# Fitting a nanobody to the helices of a DUF4259 protein

A glutamate sits on one of the target's helices, a single turn from an arginine. Both side chains offer a charged tip and a greasy stem, and beside them lies a patch of mostly small or nonpolar residues. This is the binding site on our target, a DUF4259 domain-containing protein from Pirellulaceae.

Target sequence: MGAWGYEIFDNDTACDWLDSLTVCDDLSWIETTLETSINAEDHLDVDQASEALAACEAIAHLRGRPGLHEASLDQLNRWVDRHKHLNTDHLVPLATQALARITSDDCQLKQQWQQTDQFEQWVATVEDVGRRIV

Starting nanobody: QVQLVESGGGLVQPGGRLRLSCAASGFVLLIGSMQWYRQSPGTERELVAAIDIESGSTDYGDSVKGRFTISRDNAKTTVYLEMNSLKPEDTATYYCSATIFSLEYWGRGTQVTVSS

The two are predicted to dock like this:
Amino acid sequence: MGAWGYEIFDNDTACDWLDSLTVCDDLSWIETTLETSINAEDHLDVDQASEALAACEAIAHLRGRPGLHEASLDQLNRWVDRHKHLNTDHLVPLATQALARITSDDCQLKQQWQQTDQFEQWVATVEDVGRRIV
Amino acid sequence: QVQLVESGGGLVQPGGRLRLSCAASGFVLLIGSMQWYRQSPGTERELVAAIDIESGSTDYGDSVKGRFTISRDNAKTTVYLEMNSLKPEDTATYYCSATIFSLEYWGRGTQVTVSS
């Protein structure tokens, strides 16, 4: 995975995930992404975690609380504008379960950030999207 | 980031009472769980009380059941530990803890001393 920072869309995997979202006319891509992370066996890999974080940010946008760094993403904003009418209440517990998996010790993305001096910033990023969803 | 600040500790006589408070960030009291732990010198930290924020379900250590009560105030993002019938064995540093997703947060602790 190509990554250049700790923010949610600072990696190729999240950006590719967003490309796939833009051809979806409902919440099913978000739902499938979160369910994949929740149900991952043995461990949650870096790509799965990165996609789940992107899905969490899409939920935060749909709920009117875009992140500071993500609020300028035109591609996401346009998709969200077309889908603001959809009910997102069922996504909140799914996102919460996914975030529990992302922050657990069996998540490889967390393990990678733990090896760096930017771990606290990554944790703050995850906390922030979680706060904006609930 | 989530921050936890305990208060309300002090010196009290056996049979006395104290109320501990833990001020937490607002979203902690929307999701996750909060706990009180205590530790005496030379011992392992032990669970005193826990509360699941969404369900309100509580749990207590055996040595404090019936004497201590954990509660929350959603309007002020505060968790309390009401301690009654205090005993010298309750002397410890009391720590507030929060679990959000799988992230754990700890306060600095507040001292409770029960003089015999």

Every structure here is a model, and every verdict on binding comes from a computed assessment of the interface, not a measurement. Numbering runs sequentially along each chain and follows no antibody scheme.

At the start, the nanobody's CDR3 loop covers the target's T96–S104 stretch and reaches its glutamate, E127, while CDR1 meets the target's R131 and V134. At each step, a script makes substitutions in the incumbent, the best nanobody so far.

## Step 1: L103Y and Y105F

In CDR3, L103 rests against the target's T103 and V123, while Y105 lies against the target's E127 and hydrogen-bonds to it. With both substitutions, computed binding goes down sharply, and the starting design stays.

The variant has no reliable placement on the target. Phenylalanine lacks the hydroxyl that bonded to the glutamate, and tyrosine may be too bulky for the leucine's spot. Either could be responsible.

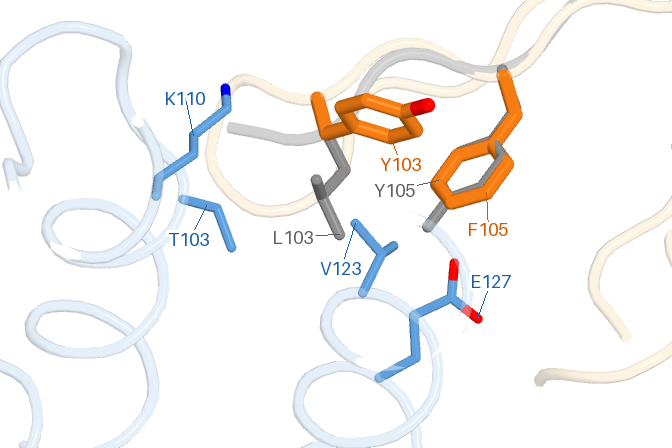
L103Y and Y105F overlaid on the earlier pose near the target's T103, V123 and E127, with old side chains gray, new ones orange and target residues blue. The close-ups each come from a single predicted structure, whose polar contacts are dashed; the text follows the consensus of the predictions, so the two can differ.

## Step 2: L30M and S102G

L30, in CDR1, only grazes the target's V134. S102, in CDR3, nestles against the target's T103 and S104, hydrogen-bonding to the backbone of target A100 and, through its own backbone, to T103. The pair is predicted to diminish binding greatly and is dropped.

No dependable complex emerges. Glycine removes a side chain and loosens the backbone, which might unsettle the loop, though the methionine could also contribute.

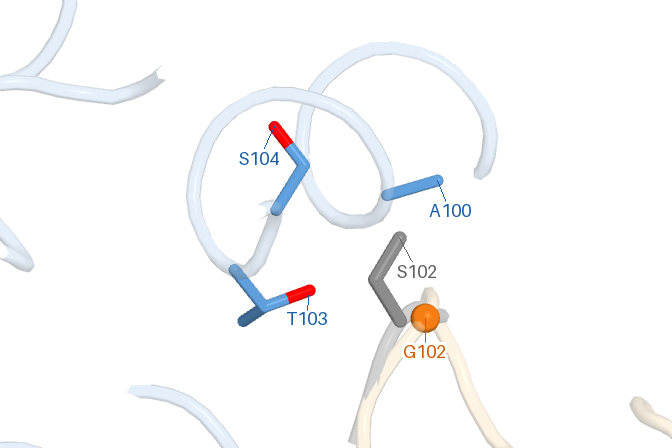
S102G overlaid on the earlier pose, beside the target's A100, T103 and S104.

## Step 3: F101Y and S102P

The nanobody's F101 lies across the target's T96, L99, A100 and G130, next to the hydrogen-bonding S102. This variant is predicted to bind far more weakly, so the incumbent holds.

Its position is uncertain, but chemistry suggests two problems. Tyrosine brings a hydroxyl to a largely nonpolar patch, and proline restricts the backbone and has no amide hydrogen to donate.

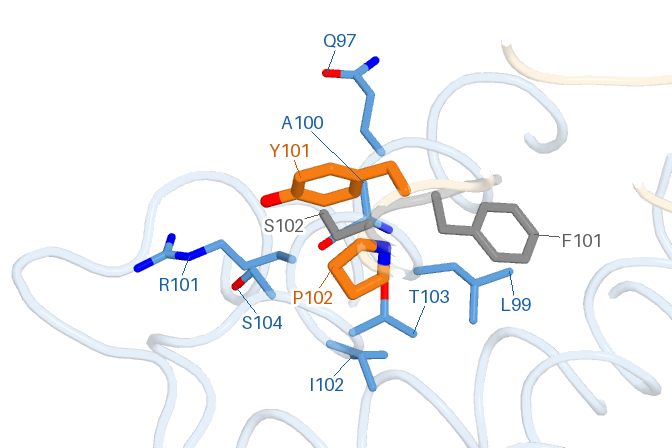
F101Y and S102P superimposed on the earlier pose, with the target's L99, A100, T103 and S104.

## Step 4: S55D and S102A

S55, in CDR2, has no lasting contact with the target, whereas S102 bonds to the target's A100 and T103. Computed binding falls a long way, and neither substitution is kept.

The model cannot settle on a binding mode. Alanine gives up the serine hydroxyl and aspartate adds a charge away from the interface, but the contacts do not reveal which matters.

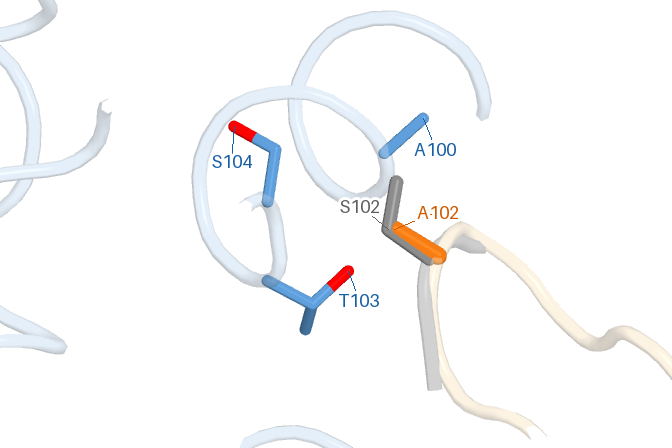
S102A beside the target's A100, T103 and S104.

## Step 5: I31V and F101N

The nanobody's I31 leans on the target's V134, and F101 covers the patch around target L99. Together, the substitutions are predicted to diminish binding severely. The starting design remains.

There is no trustworthy pose to inspect. Valine trims only a methyl group, while asparagine swaps a broad aromatic face for a small polar amide, making it the likelier, though unproven, cause.

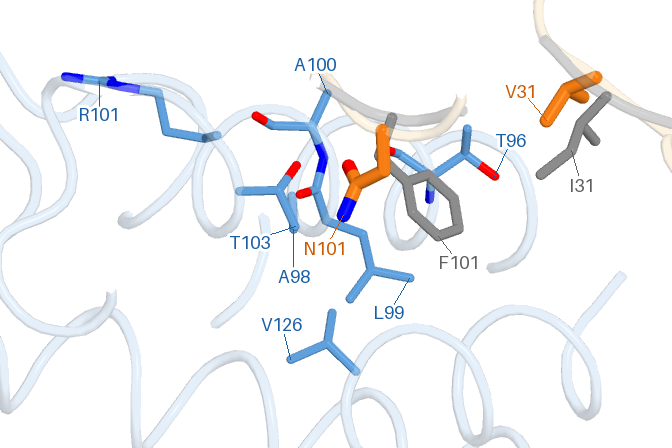
F101N and I31V overlaid on the earlier pose, with the target's T96, L99 and A100.

## Step 6: L103R and Y105S

These replace the leucine against the target's T103 and V123 and the tyrosine bonded to its E127. The result is predicted to bind much more weakly and is set aside.

The docking becomes unreliable. Serine has a hydroxyl but probably lacks the reach of tyrosine, and arginine puts a long, charged chain where a compact nonpolar one sat.

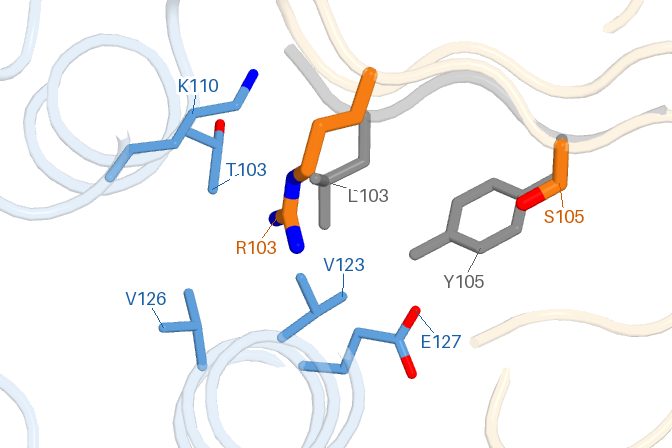
L103R and Y105S laid over the earlier pose, near the target's T103, V123 and E127.

## Step 7: L29E and S102A

L29, in CDR1, makes no persistent target contact, and S102 still bonds to the target's A100 and T103. Computed binding goes up, and the variant becomes the incumbent, carrying both substitutions forward.

E29 now lies against the target's R131, where a negative charge should be welcome, although no salt bridge appears. A102 keeps the backbone hydrogen bond to target T103 and fits against target A100, T103 and S104, so the serine hydroxyl is evidently dispensable here.

Other contacts shift too. The nanobody's L30 settles against E127 and R131, and the backbone of its Q1 bonds to E127. Its I31 leaves the target's V134, and its L103 leaves V123. Since S102A also appeared in step 4, the opposite outcomes point to its partners: L29E may help, S55D may hurt, or both.

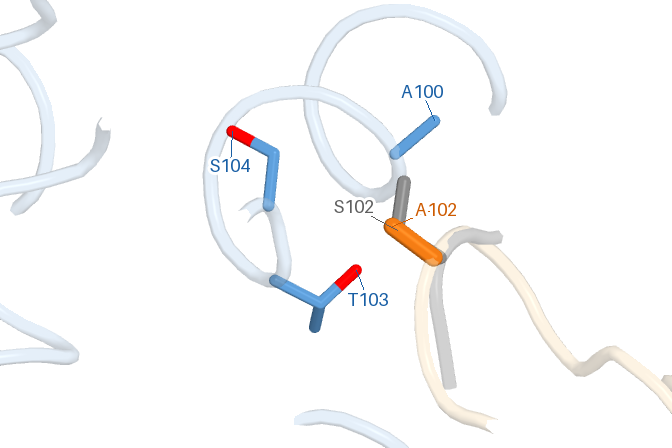
S102A with the target's A100, T103 and S104.

## Step 8: F27L and I100V

F27, in CDR1, now touches the target's E127 and R131, while I100, in CDR3, just brushes the target's T103 and E127. This pair is predicted to boost binding substantially, and both substitutions join the incumbent.

L27 keeps the phenylalanine's partners, and V100 sits against E127. The contacts change too little to explain so large a gain. Perhaps smaller side chains let the two loops close more snugly around the helix, but neither substitution can be credited alone.

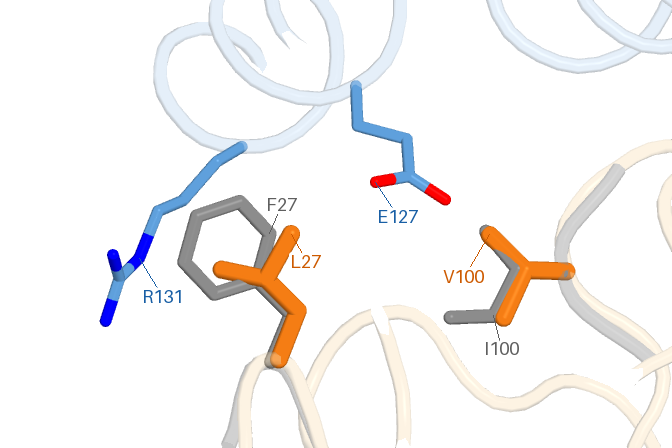
F27L and I100V near the target's E127 and R131.

## Step 9: F101Y and Y105E

The nanobody's F101 now reaches the target's T103 as well as its original patch, and Y105 still bonds to target E127. Computed binding drops steeply, leaving the step 8 design in place.

The complex is no longer well defined. A glutamate at nanobody position 105 would probably repel E127, and the hydroxyl added at 101 may again suit its nonpolar surroundings poorly.

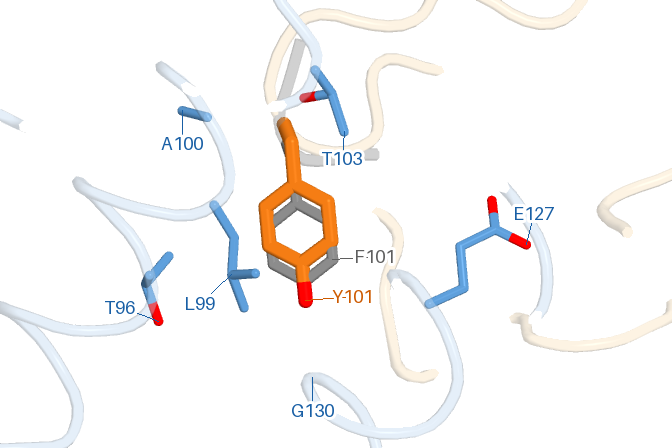
F101Y overlaid on the earlier pose, with the target's T96, L99, A100, T103 and G130.

## Step 10: L30Y and L103R

Both nanobody leucines touch the target's E127, with L30 also meeting R131 and L103 also meeting T103. The variant is predicted to bind far more weakly, and both leucines stay.

No convincing pose is found. An arginine near a glutamate looks attractive on paper, but these positions may need compact nonpolar shapes, and both replacements are larger and more polar.

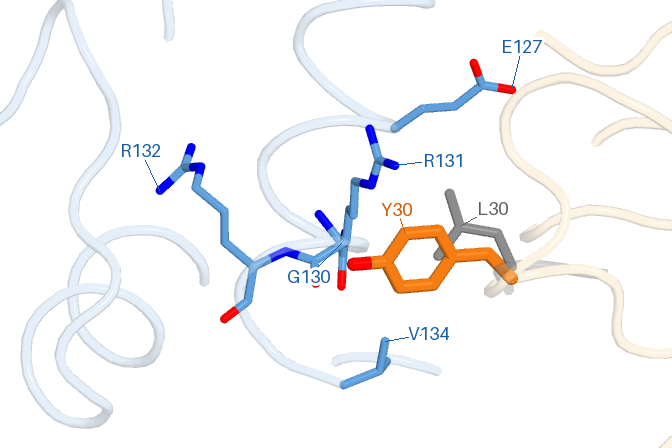
L30Y superimposed on the earlier pose, near the target's E127, R131 and V134.

## Step 11: L30G and V100I

L30 spans the target's E127 and R131, and the nanobody's V100 adjoins E127. Down goes computed binding, by a wide margin, and the incumbent is unchanged.

The model cannot place this variant with any certainty. Glycine removes the leucine's entire side chain, and the restored isoleucine may crowd the glutamate.

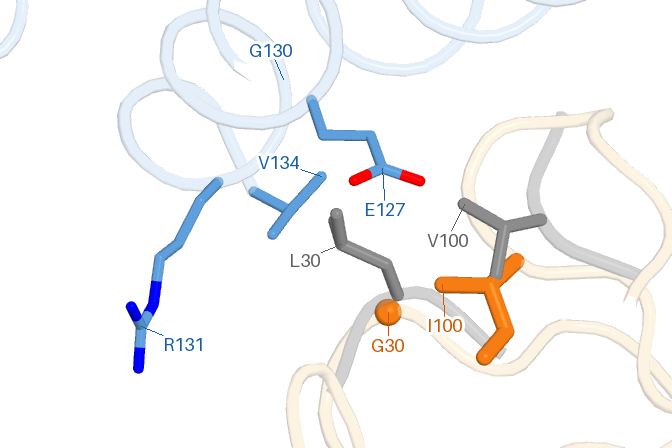
L30G and V100I overlaid on the earlier pose, with the target's E127 and R131.

## Step 12: L27F and L30M

In CDR1, L27 and L30 each lie against the target's E127 and R131. Replacing them is predicted to diminish binding heavily, so the variant is discarded.

F27 touches E127 but not R131. M30 keeps R131 but trades E127 for the target's V134, and the nanobody's Q1 picks up target V123. Neither replacement spans the glutamate and arginine as each leucine did, which may explain the loss.

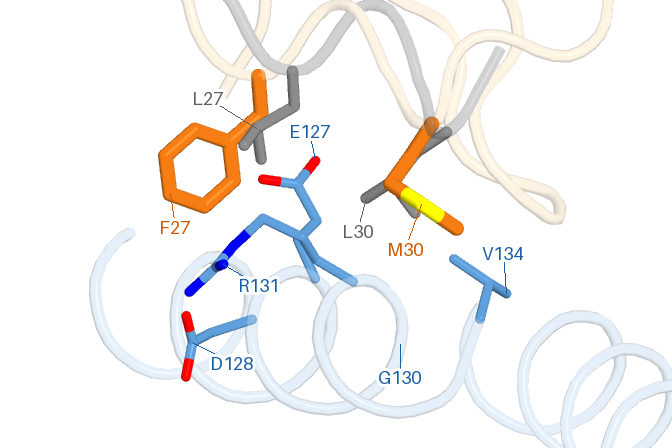
L30M and L27F beside the target's E127, R131 and V134.

## Step 13: L27T and E29D

L27 contacts the target's E127 and R131, and E29 rests alongside R131. This version is predicted to bind more weakly and is not carried forward.

The new contacts look appealing: T27 hydrogen-bonds to E127, D29 forms a salt bridge with R131, and Q1 meets target V123. However, position 27 loses R131, and the nanobody's L103 loses E127. Exposed polar bonds compete with water, so they may not repay the lost packing.

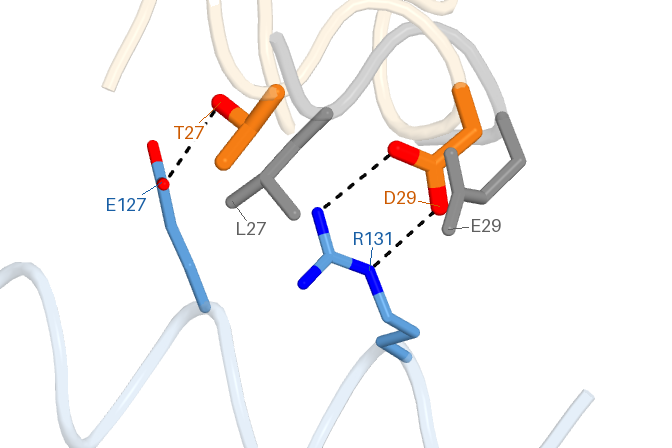
L27T and E29D with the target's E127 and R131.

## Step 14: L27Q and Y105F

L27 lies across the target's E127 and R131, while Y105 supplies a hydrogen bond to E127. Computed binding goes down a great deal, and the incumbent stands.

The prediction offers no firm pose. Glutamine makes a nonpolar contact polar, and phenylalanine removes the bonding hydroxyl, so either could weaken the hold on the glutamate.

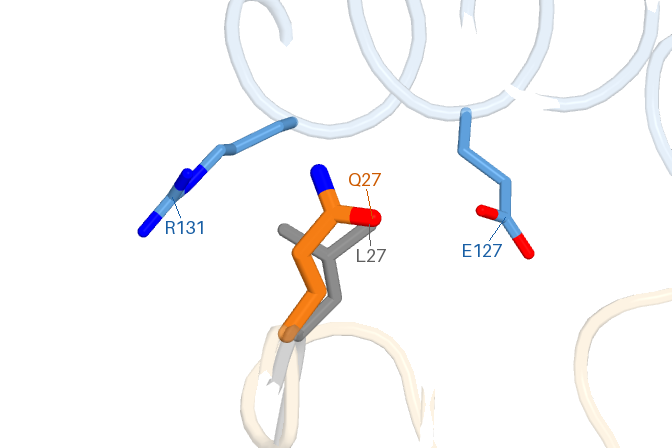
L27Q laid over the earlier pose, beside the target's E127 and R131.

## Step 15: A102M and Y105W

The nanobody's A102 tucks against the target's A100, T103 and S104, and Y105 bonds to target E127. Much weaker binding is predicted, and neither substitution is retained.

The binding mode is again unresolved. Methionine probably overfills a space that suits alanine, while tryptophan is bulkier than tyrosine and holds its hydrogen-bond donor in a different place.

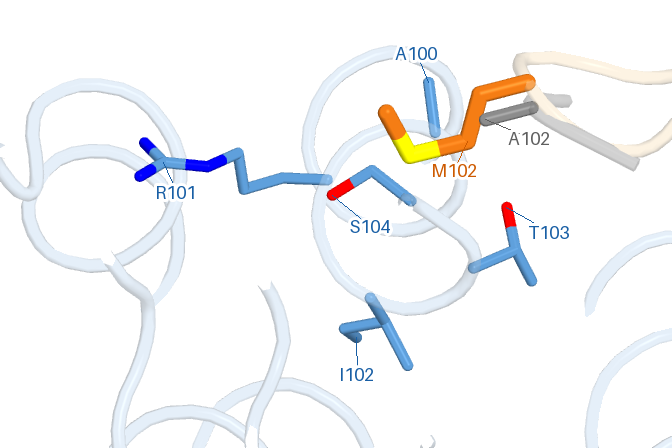
A102M overlaid on the earlier pose, with the target's A100, T103 and S104.

## Step 16: E29S and F101S

E29 sits against the target's R131, and F101 covers the target's T96, L99, A100, T103 and G130. The two serines are predicted to diminish binding drastically and are rejected.

No reliable complex remains. Losing both the aromatic ring and the negative charge beside the arginine is a plausible reason, though their shares cannot be separated.

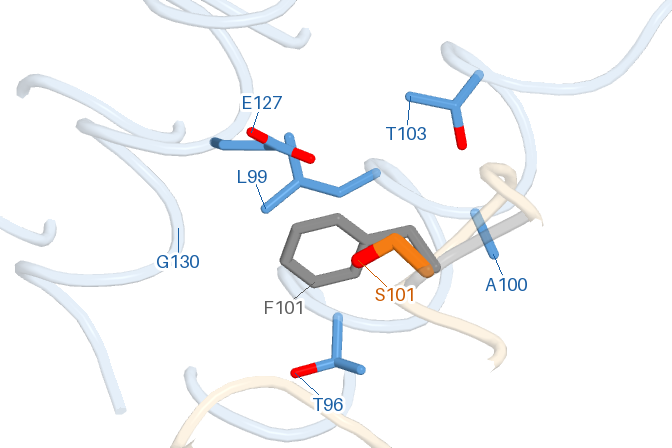
F101S superimposed on the earlier pose, among the target's T96, L99, A100, T103 and G130.

## What this target wants

The best design comes from step 8 and carries F27L, L29E, I100V and S102A. It has a confidently modelled interface and is predicted to bind far more tightly than the starting nanobody.

Final nanobody: QVQLVESGGGLVQPGGRLRLSCAASGLVELIGSMQWYRQSPGTERELVAAIDIESGSTDYGDSVKGRFTISRDNAKTTVYLEMNSLKPEDTATYYCSATVFALEYWGRGTQVTVSS

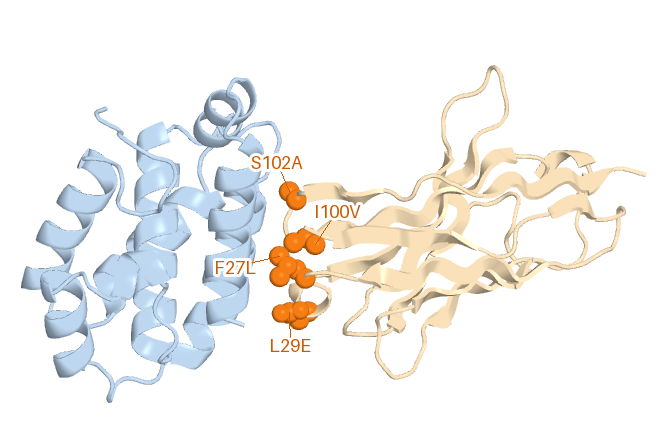
The whole final complex, with the target pale blue, the nanobody pale orange and side chains that differ from the start as orange spheres.

The predictions favor surrounding the target's E127 and R131 with compact nonpolar side chains. Nanobody leucines at 27 and 30 span both, while V100 and L103 also lie against the glutamate. Polar partners complete the arrangement: Y105 and the backbone of Q1 bond to E127, Q1 also bonds to the backbone of target E120, and an acidic E29 sits beside R131.

On the patch around the target's L99, the models favor phenylalanine at nanobody position 101. Position 102 appears to need a small residue, such as alanine, that preserves the backbone bond to target T103.

The predictions argue against polar replacements for F101, glycine, proline or bulk at 102, larger side chains at 103, and giving up Y105 or the CDR1 leucines. Because substitutions always came in pairs, these single-position preferences are inferences. Overall, the models favor a close fit around the helix, and an added hydrogen bond or salt bridge does not appear to make up for losing it.